The target is the ribosomal-protein-alanine N-acetyltransferase of Ligilactobacillus equi. Its site comprises the helical N-terminal segment and nearby loops, strands and helices, and the binder is a 94-residue minibinder.

Target sequence: MMMIATFKEFKQKIIRNIFQNQNQLQFASRRLTWAGHEYLLCRAVIPDIAEMLEIQRQVYGGQVPWNEEVFRKELSQKKAHLYLVVRYHDELVAFAGIDLERNPKQAHITNIAVLPQYQGRKIGTMLMELLLTQAQDAGCHLVSLEVATKNQVAQQLYRTLGFRVVKVQTNYYLPEGEDAYLMEKELRRRGTN

Starting binder: MESKKELLERIENGDEVYIQLYKRTEKGKLLPILDPLSPEDIEIIIEILEEVEKLELEPEEKVEKFKRLVAERLGGVDYVDLFIVTEEEKKKKN

Predicted complex (target, then binder):
Amino acid sequence: MMMIATFKEFKQKIIRNIFQNQNQLQFASRRLTWAGHEYLLCRAVIPDIAEMLEIQRQVYGGQVPWNEEVFRKELSQKKAHLYLVVRYHDELVAFAGIDLERNPKQAHITNIAVLPQYQGRKIGTMLMELLLTQAQDAGCHLVSLEVATKNQVAQQLYRTLGFRVVKVQTNYYLPEGEDAYLMEKELRRRGTN
Amino acid sequence: MESKKELLERIENGDEVYIQLYKRTEKGKLLPILDPLSPEDIEIIIEILEEVEKLELEPEEKVEKFKRLVAERLGGVDYVDLFIVTEEEKKKKN
Repeated sequence: MMMIATFKEFKQKIIRNIFQNQNQLQFASRRLTWAGHEYLLCRAVIPDIAEMLEIQRQVYGGQVPWNEEVFRKELSQKKAHLYLVVRYHDELVAFAGIDLERNPKQAHITNIAVLPQYQGRKIGTMLMELLLTQAQDAGCHLVSLEVATKNQVAQQLYRTLGFRVVKVQTNYYLPEGEDAYLMEKELRRRGTN
Repeated sequence: MESKKELLERIENGDEVYIQLYKRTEKGKLLPILDPLSPEDIEIIIEILEEVEKLELEPEEKVEKFKRLVAERLGGVDYVDLFIVTEEEKKKKN
């Protein structure tokens, strides 16, 4: 009895999953030449999580700010979140995410990470510009992010992209208690009728 | 994932299940299929679910049969896998 009900519930959940995927934010996969290299840009999917976790470990010195379950929820259940992955010669080398639902007209970049051996190719800049375009197209007026106060390289990149520091968040990064800057960029819309 | 029995137990306890389709490259590597399913493919998957539900098989065997039939009947699909997501809300650490 329970076994028959279990497959019926499996069927219902598969159908729900299929229709939920139709309502997620879409990003058409594309090849892009950037700074002399060709990359494949795709929307992230659940099988990418293992490689995304590895990128996190390498970027954050062994720390994993987000675990597998957080990524699973972000990729499958958060309809106004968009995650992009970058592949180079079939290797997943970078990812970034944006939350377009923080407020109706505000977006938040949730993370951005590039494998250390691929840093210096401006992949982070490419991802930021793509995410800012997504926020612009969604009608957002503001984009925000957090960055460690000690990460001057990332801060300079964000300043070049038009972000400015608006707040210091003390003890933002646990367990070390490192401070973060909250940085924001205003997105202007020209008057349209 | 652990076993098919564990998958069914997690579904029964309220966890969600997500399907991922794969294609095999010329080098033999499985890559996830990223594009949304077509209406035709969705219809095929639903028909397979209904067909498999009627079989006299154990639930775990039904799940495996479903995965095989999806790979057989959808064009360009070489492998199917399933992922579980817990329904309980976890608070994000800031």

All structures and effects described here are computed predictions, not measurements. Each round modifies the parent, meaning the best design so far.

Round 1 makes L34→P in a binder loop, where leucine lies against target C42 and V45. The model expects binding to rise sharply, and the variant becomes the parent. Proline contacts target C42 and R43, while the adjacent binder D35 gains a hydrogen bond to the backbone of target S29. The proline ring restricts the backbone and may hold the loop in a shape that suits this surface.

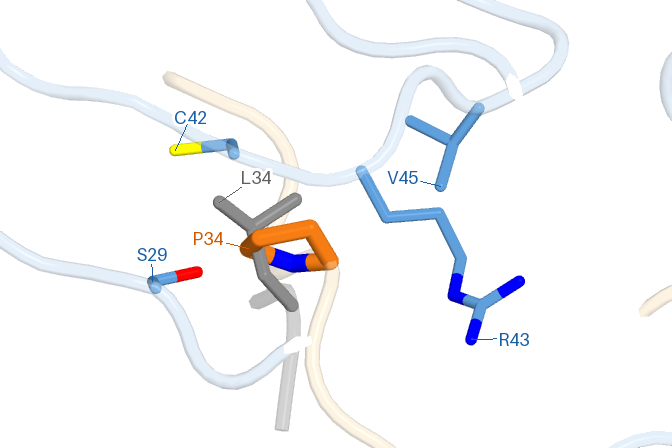
L34→P beside target S29, C42, R43 and V45, with the old side chain gray, the new one orange and target residues blue. The close-ups each come from a single predicted structure, whose polar contacts are dashed; a bond that most other predictions lack is treated as absent in the text.

Round 2 combines L37→S, in the same loop, with L82→N in strand 3. These leucines contact target I18 and F10, respectively. Relative to the parent, the pair seems to disfavor complex formation strongly and is discarded. Serine has no stable partner, asparagine only grazes target M2, and the binder shifts. Polar side chains probably cover the hydrophobic helix face poorly, though the two effects cannot be separated.

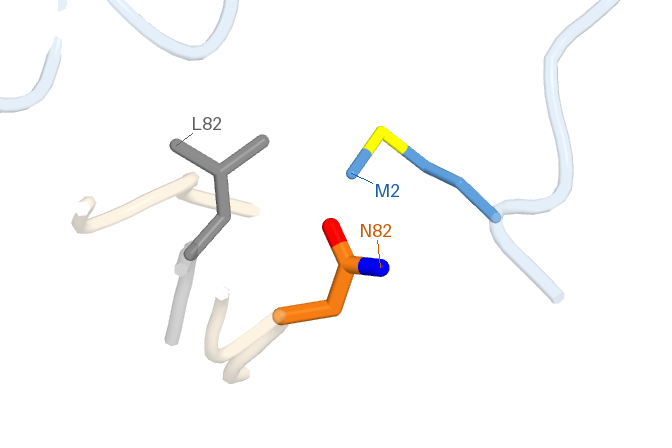
L82→N near target M2, with the parent superposed on the new pose.

Round 3 tests E12→F in helix 1 and L31→D in strand 2. The glutamate touches target A5, and the leucine target R87 and D90. The predicted outcome is an essentially unchanged complex, so the parent stays. Phenylalanine adds target M3, whereas aspartate makes no lasting contact. Either both changes matter little or they cancel.

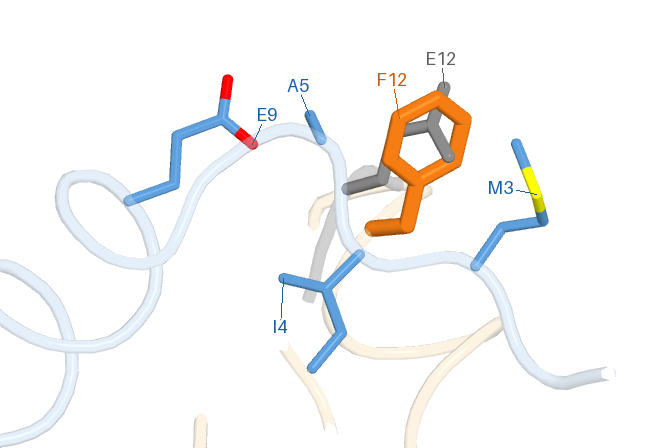
E12→F with target M3, I4, A5 and E9.

Round 4 applies Y22→F to a strand 1 residue resting on target P47. This yields a binder predicted to be equivalent to the parent, and it is not kept. The new ring also rests on P47, suggesting that the hydroxyl contributes little.

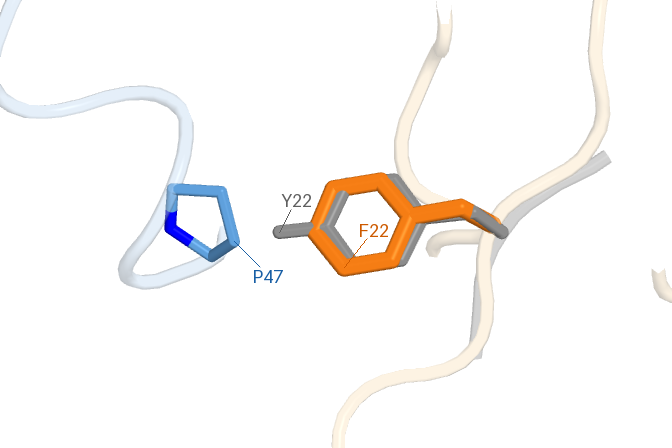
Y22→F with target P47.

Round 5 examines E12→Y alone, again replacing the glutamate beside target A5. Computed binding is largely unaffected, and the parent stands. Tyrosine spans target M3, I4 and A5, and binder L8 gains a backbone hydrogen bond to A5. Extra contact with this terminal loop apparently brings little by itself.

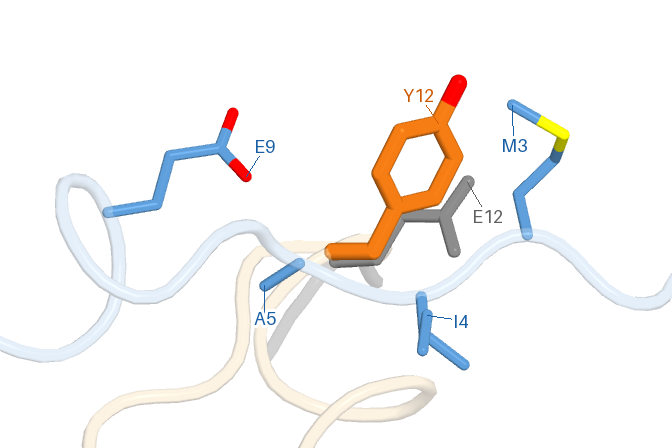
E12→Y with target M3, I4, A5 and E9.

Round 6 enlarges two strand 3 residues through L82→F and V85→W. The leucine contacts target F10, while the valine scarcely reaches target I46. The model expects binding to rise, and both substitutions are carried forward. Phenylalanine meets target F10 and I14, and tryptophan lies on target S76. Fuller coverage of the hydrophobic helix face is a plausible cause, but either substitution could contribute.

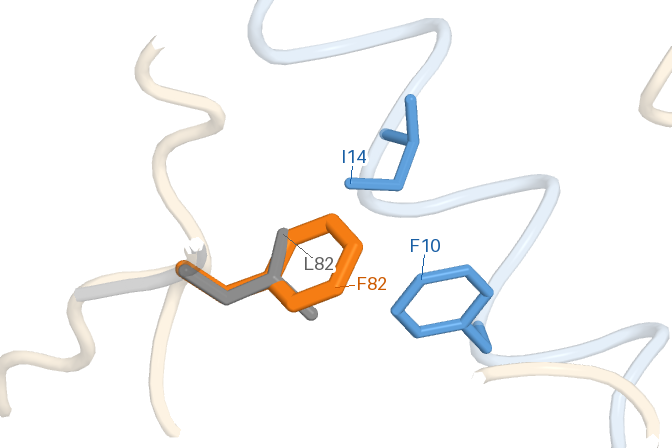
L82→F with target F10 and I14.

Round 7 pairs E12→L with L37→S. The glutamate now lies along target M3, I4 and A5, near the like charge of target E9, and the leucine contacts target I18. The pair is predicted to disfavor complex formation heavily and is dropped. The binder can no longer be placed reliably, so its new contacts are unknown. Suspicion falls on L37→S, which also appears in round 2, whereas position 12 has tolerated other large side chains.

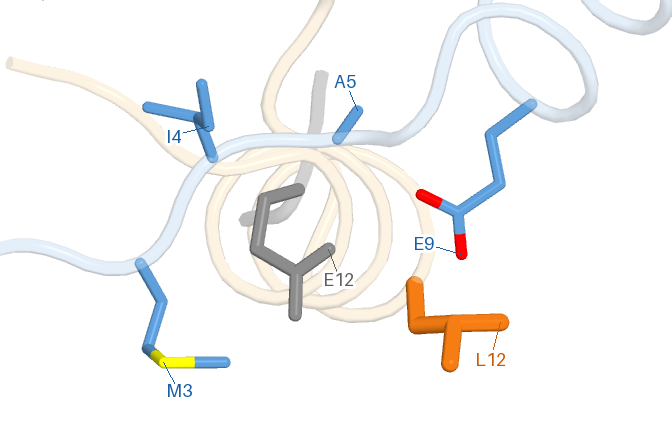
E12→L superposed on the parent's pose, with target M3, I4, A5 and E9.

Round 8 makes W85→I and N94→Q. The tryptophan touches target S76, and the terminal asparagine has no regular partner. Modelled stability is about the same, and neither substitution is adopted. Isoleucine contacts target R72, while glutamine remains free. The large ring thus seems dispensable, pointing indirectly to binder F82 for the gain in round 6.

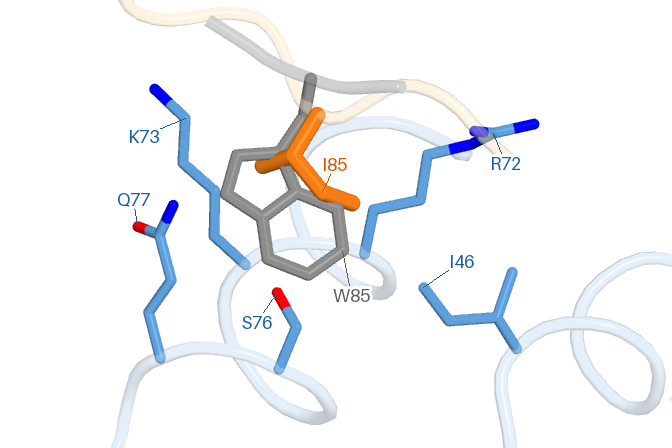
W85→I with target I46, R72, K73, S76 and Q77.

Round 9 introduces P36→L, at a loop position touching target Q24, and L49→F in helix 2, where leucine sits among target F7, K11, I14 and I15. The resulting binder is predicted to match the parent, which is retained. Binder L36 adds target N21 and binder F49 adds target F10, but binder L8 loses its contacts with target I4 and F10. Packing may be redistributed without net benefit.

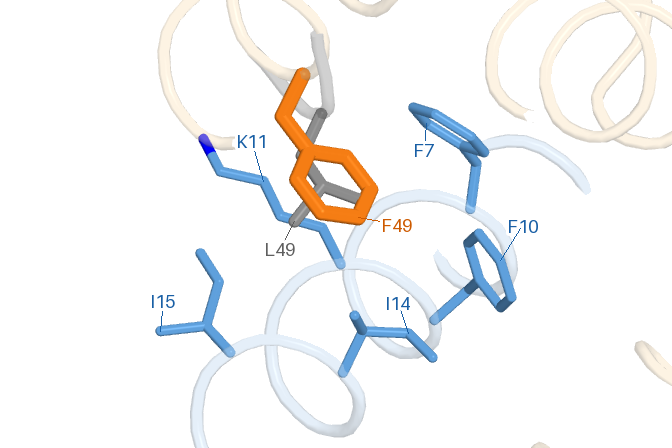
L49→F with target F7, F10, K11, I14 and I15.

Round 10 examines I42→K in helix 2, where isoleucine meets target I18 and Q22. Predicted binding is greatly diminished, and the substitution is rejected. Lysine keeps both partners and adds target F19. The likely cost is placing a charge against hydrophobic side chains, where it loses water without gaining an opposite charge.

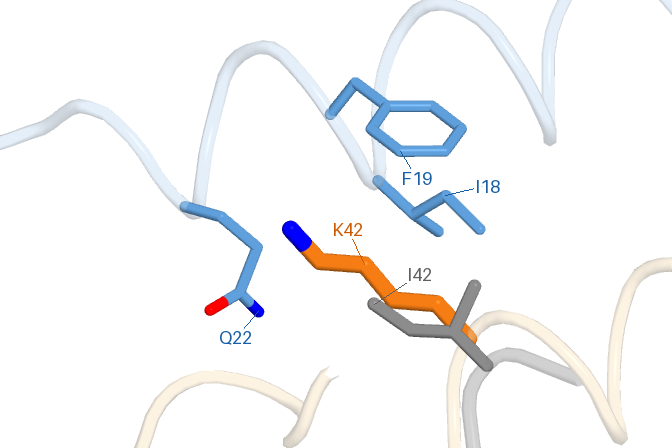
I42→K with target I18, F19 and Q22.

Round 11 combines E16→Y in strand 1 with E53→V in helix 2. Binder E16 forms a salt bridge with target K13, and binder E53 forms one with target K11 while touching target F7 and K8. The model expects binding to fall steeply, so both glutamates stay. No trustworthy bound arrangement emerges. Losing charge pairing with this lysine-rich helix is a reasonable explanation, although the share of each bridge is unresolved.

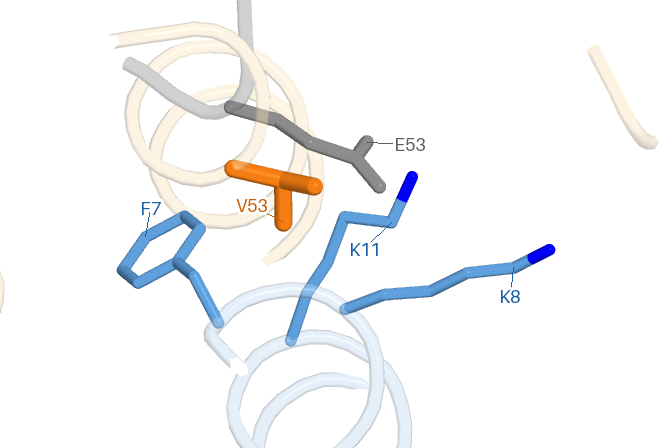
E53→V superposed on the parent's pose, with target F7, K8 and K11.

Round 12 makes E50→D, shortening a helix 2 residue that only brushes target K11. In the model, this seems to leave complex formation unaffected, and it is not carried forward. Aspartate forms a salt bridge with K11, perhaps a redundant one because binder E53 already pairs with that lysine.

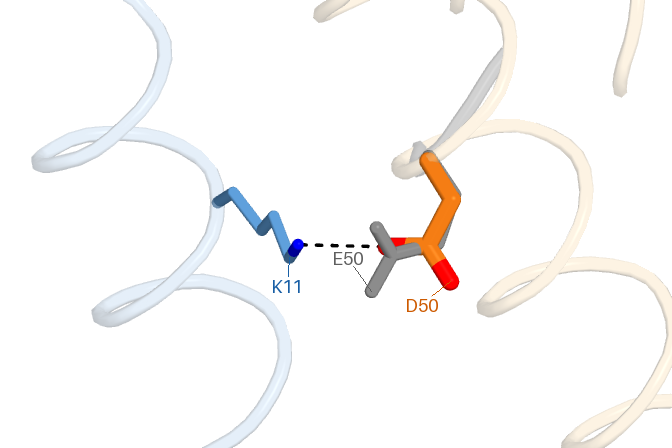
E50→D with target K11.

Round 13 tests D35→N, where the loop aspartate hydrogen-bonds to both the backbone and the side chain of target S29. The computed outcome is a much less stable complex, and the parent remains. Asparagine merely skims target F27 and S29. The charged carboxylate is probably the better acceptor here, though the backbone bond alone cannot explain the loss, since it also disappears in round 8 without penalty.

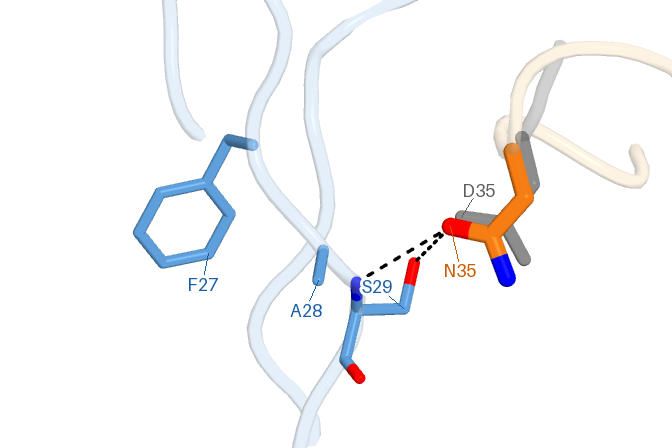
D35→N with target F27, A28 and S29.

Round 14 applies P34→E and V63→K. The proline rests on target C42, and the valine, in helix 3, on target F7 and F10. Together they yield a binder predicted to be far looser, which is set aside. The binder shifts, with glutamate contacting target C42, R43 and V45 and forming a salt bridge to target R87, but also nearing the like charge of target D48. Lysine remains against both phenylalanines. Burying that charge, losing the proline's constraint, or both could be responsible.

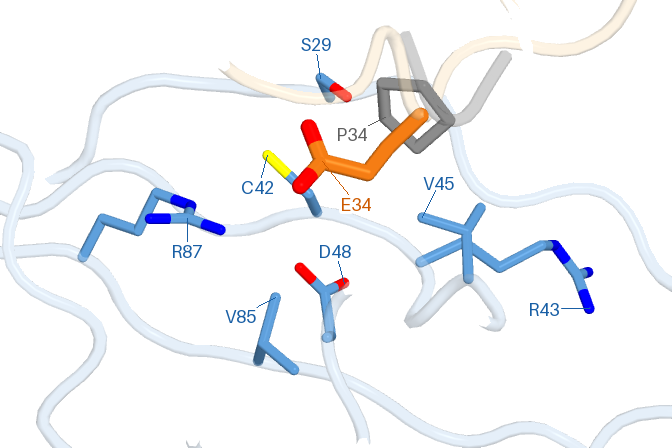
P34→E with target residues including C42, R43, V45, D48 and R87.

Round 15 examines F83→Y together with W85→I in strand 3. The phenylalanine contacts target I46 and P47, and the tryptophan target S76. Predicted binding is enhanced, and this variant becomes the parent. Tyrosine keeps target I46 and hydrogen-bonds to target K78, while isoleucine stays on S76. Because W85→I belongs to a neutral pair in round 8, the new hydroxyl is the likelier source of the gain.

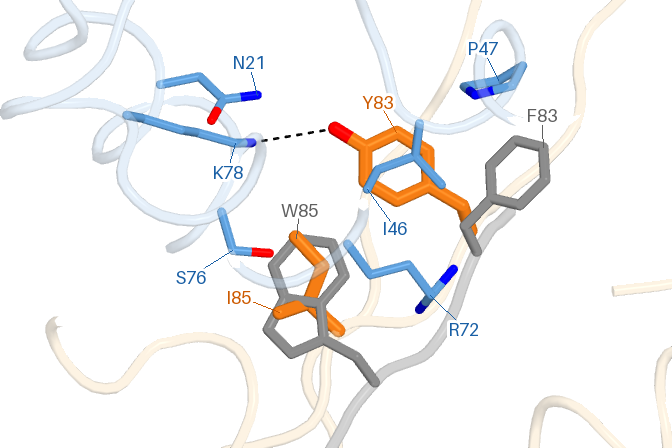
F83→Y and W85→I with target N21, I46, P47, R72, S76 and K78.

Round 16 couples the reversion Y83→F with K92→R in the binder's tail. The tyrosine engages target I46 and K78, while the lysine hardly reaches target Q77 and E101. The model expects binding to fall, and the parent is kept. Phenylalanine regains target P47 but cannot bond to K78, and arginine finds no steady partner. This supports a role for the hydroxyl, although an effect of K92→R is not excluded.

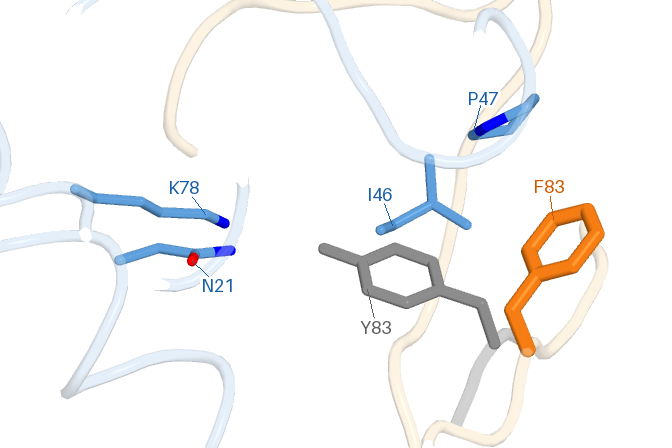
Y83→F with target N21, I46, P47 and K78.

Round 17 makes P34→K, replacing the proline against target C42 and R43. Relative to the parent, it is predicted to disfavor complex formation and is not adopted. Lysine makes no persistent contact, and binder D35 loses its hydrogen bonds to target S29. As in round 1, proline appears to help position its neighbor.

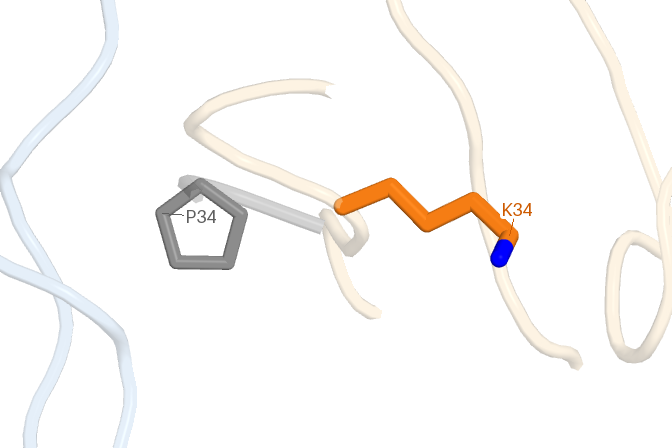
P34→K, with the parent superposed on the new pose and no target residue near enough to draw.

Round 18 tests I42→V with L49→F in helix 2. The isoleucine contacts target I18 and F19, and the leucine target F7, F10, K11, I14 and I15. The complex is predicted to be about as stable as before, so the parent stays. Valine retains only F19, and phenylalanine keeps the leucine's partners. Both positions seem to tolerate a size change that preserves hydrophobicity, though compensation is possible.

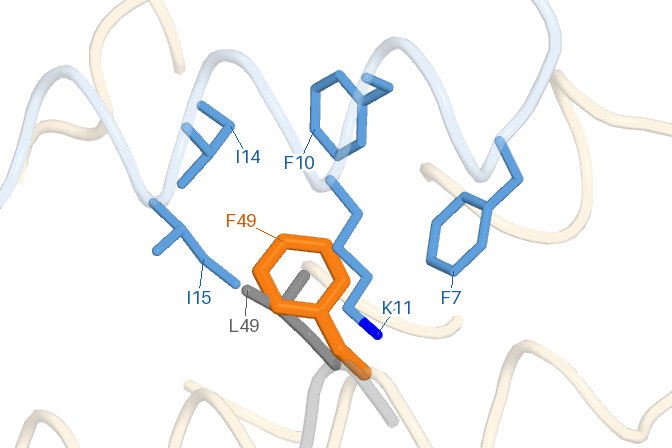
L49→F with target F7, F10, K11, I14 and I15.

The best design overall is that of round 15, which carries L34→P, L82→F, F83→Y and V85→I relative to the start. It is predicted to bind far better than the starting design, with a confidently modelled interface.

Final binder: MESKKELLERIENGDEVYIQLYKRTEKGKLLPIPDPLSPEDIEIIIEILEEVEKLELEPEEKVEKFKRLVAERLGGVDYVDFYIITEEEKKKKN

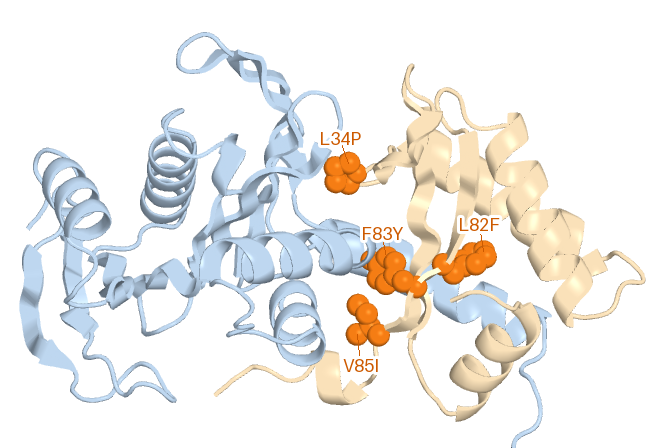
The final complex, with the target pale blue, the binder pale orange and side chains that differ from the start as orange spheres.

The predictions favor a binder that covers the hydrophobic face of the target's N-terminal helix (F7, F10, I14, I15, I18 and F19) with nonpolar side chains, here binder L37, I42, L49, V63 and F82. Alongside that face, they favor acidic residues at binder positions 16 and 53 to pair with target K13 and K11. Beyond the helix, the preferred binder residues are P34 against target C42 and R43, D35 bonded to target S29, and Y83 reaching target K78.

Binder positions 12, 22, 50 and 85 appear more permissive, and added contacts alone do not ensure better predicted binding. The clearest substitutions to avoid are lysine at binder position 34 or 42 and asparagine at 35. Paired substitutions also argue against polar or charged residues at binder positions 37, 63 and 82, and against removing both salt-bridging glutamates at 16 and 53.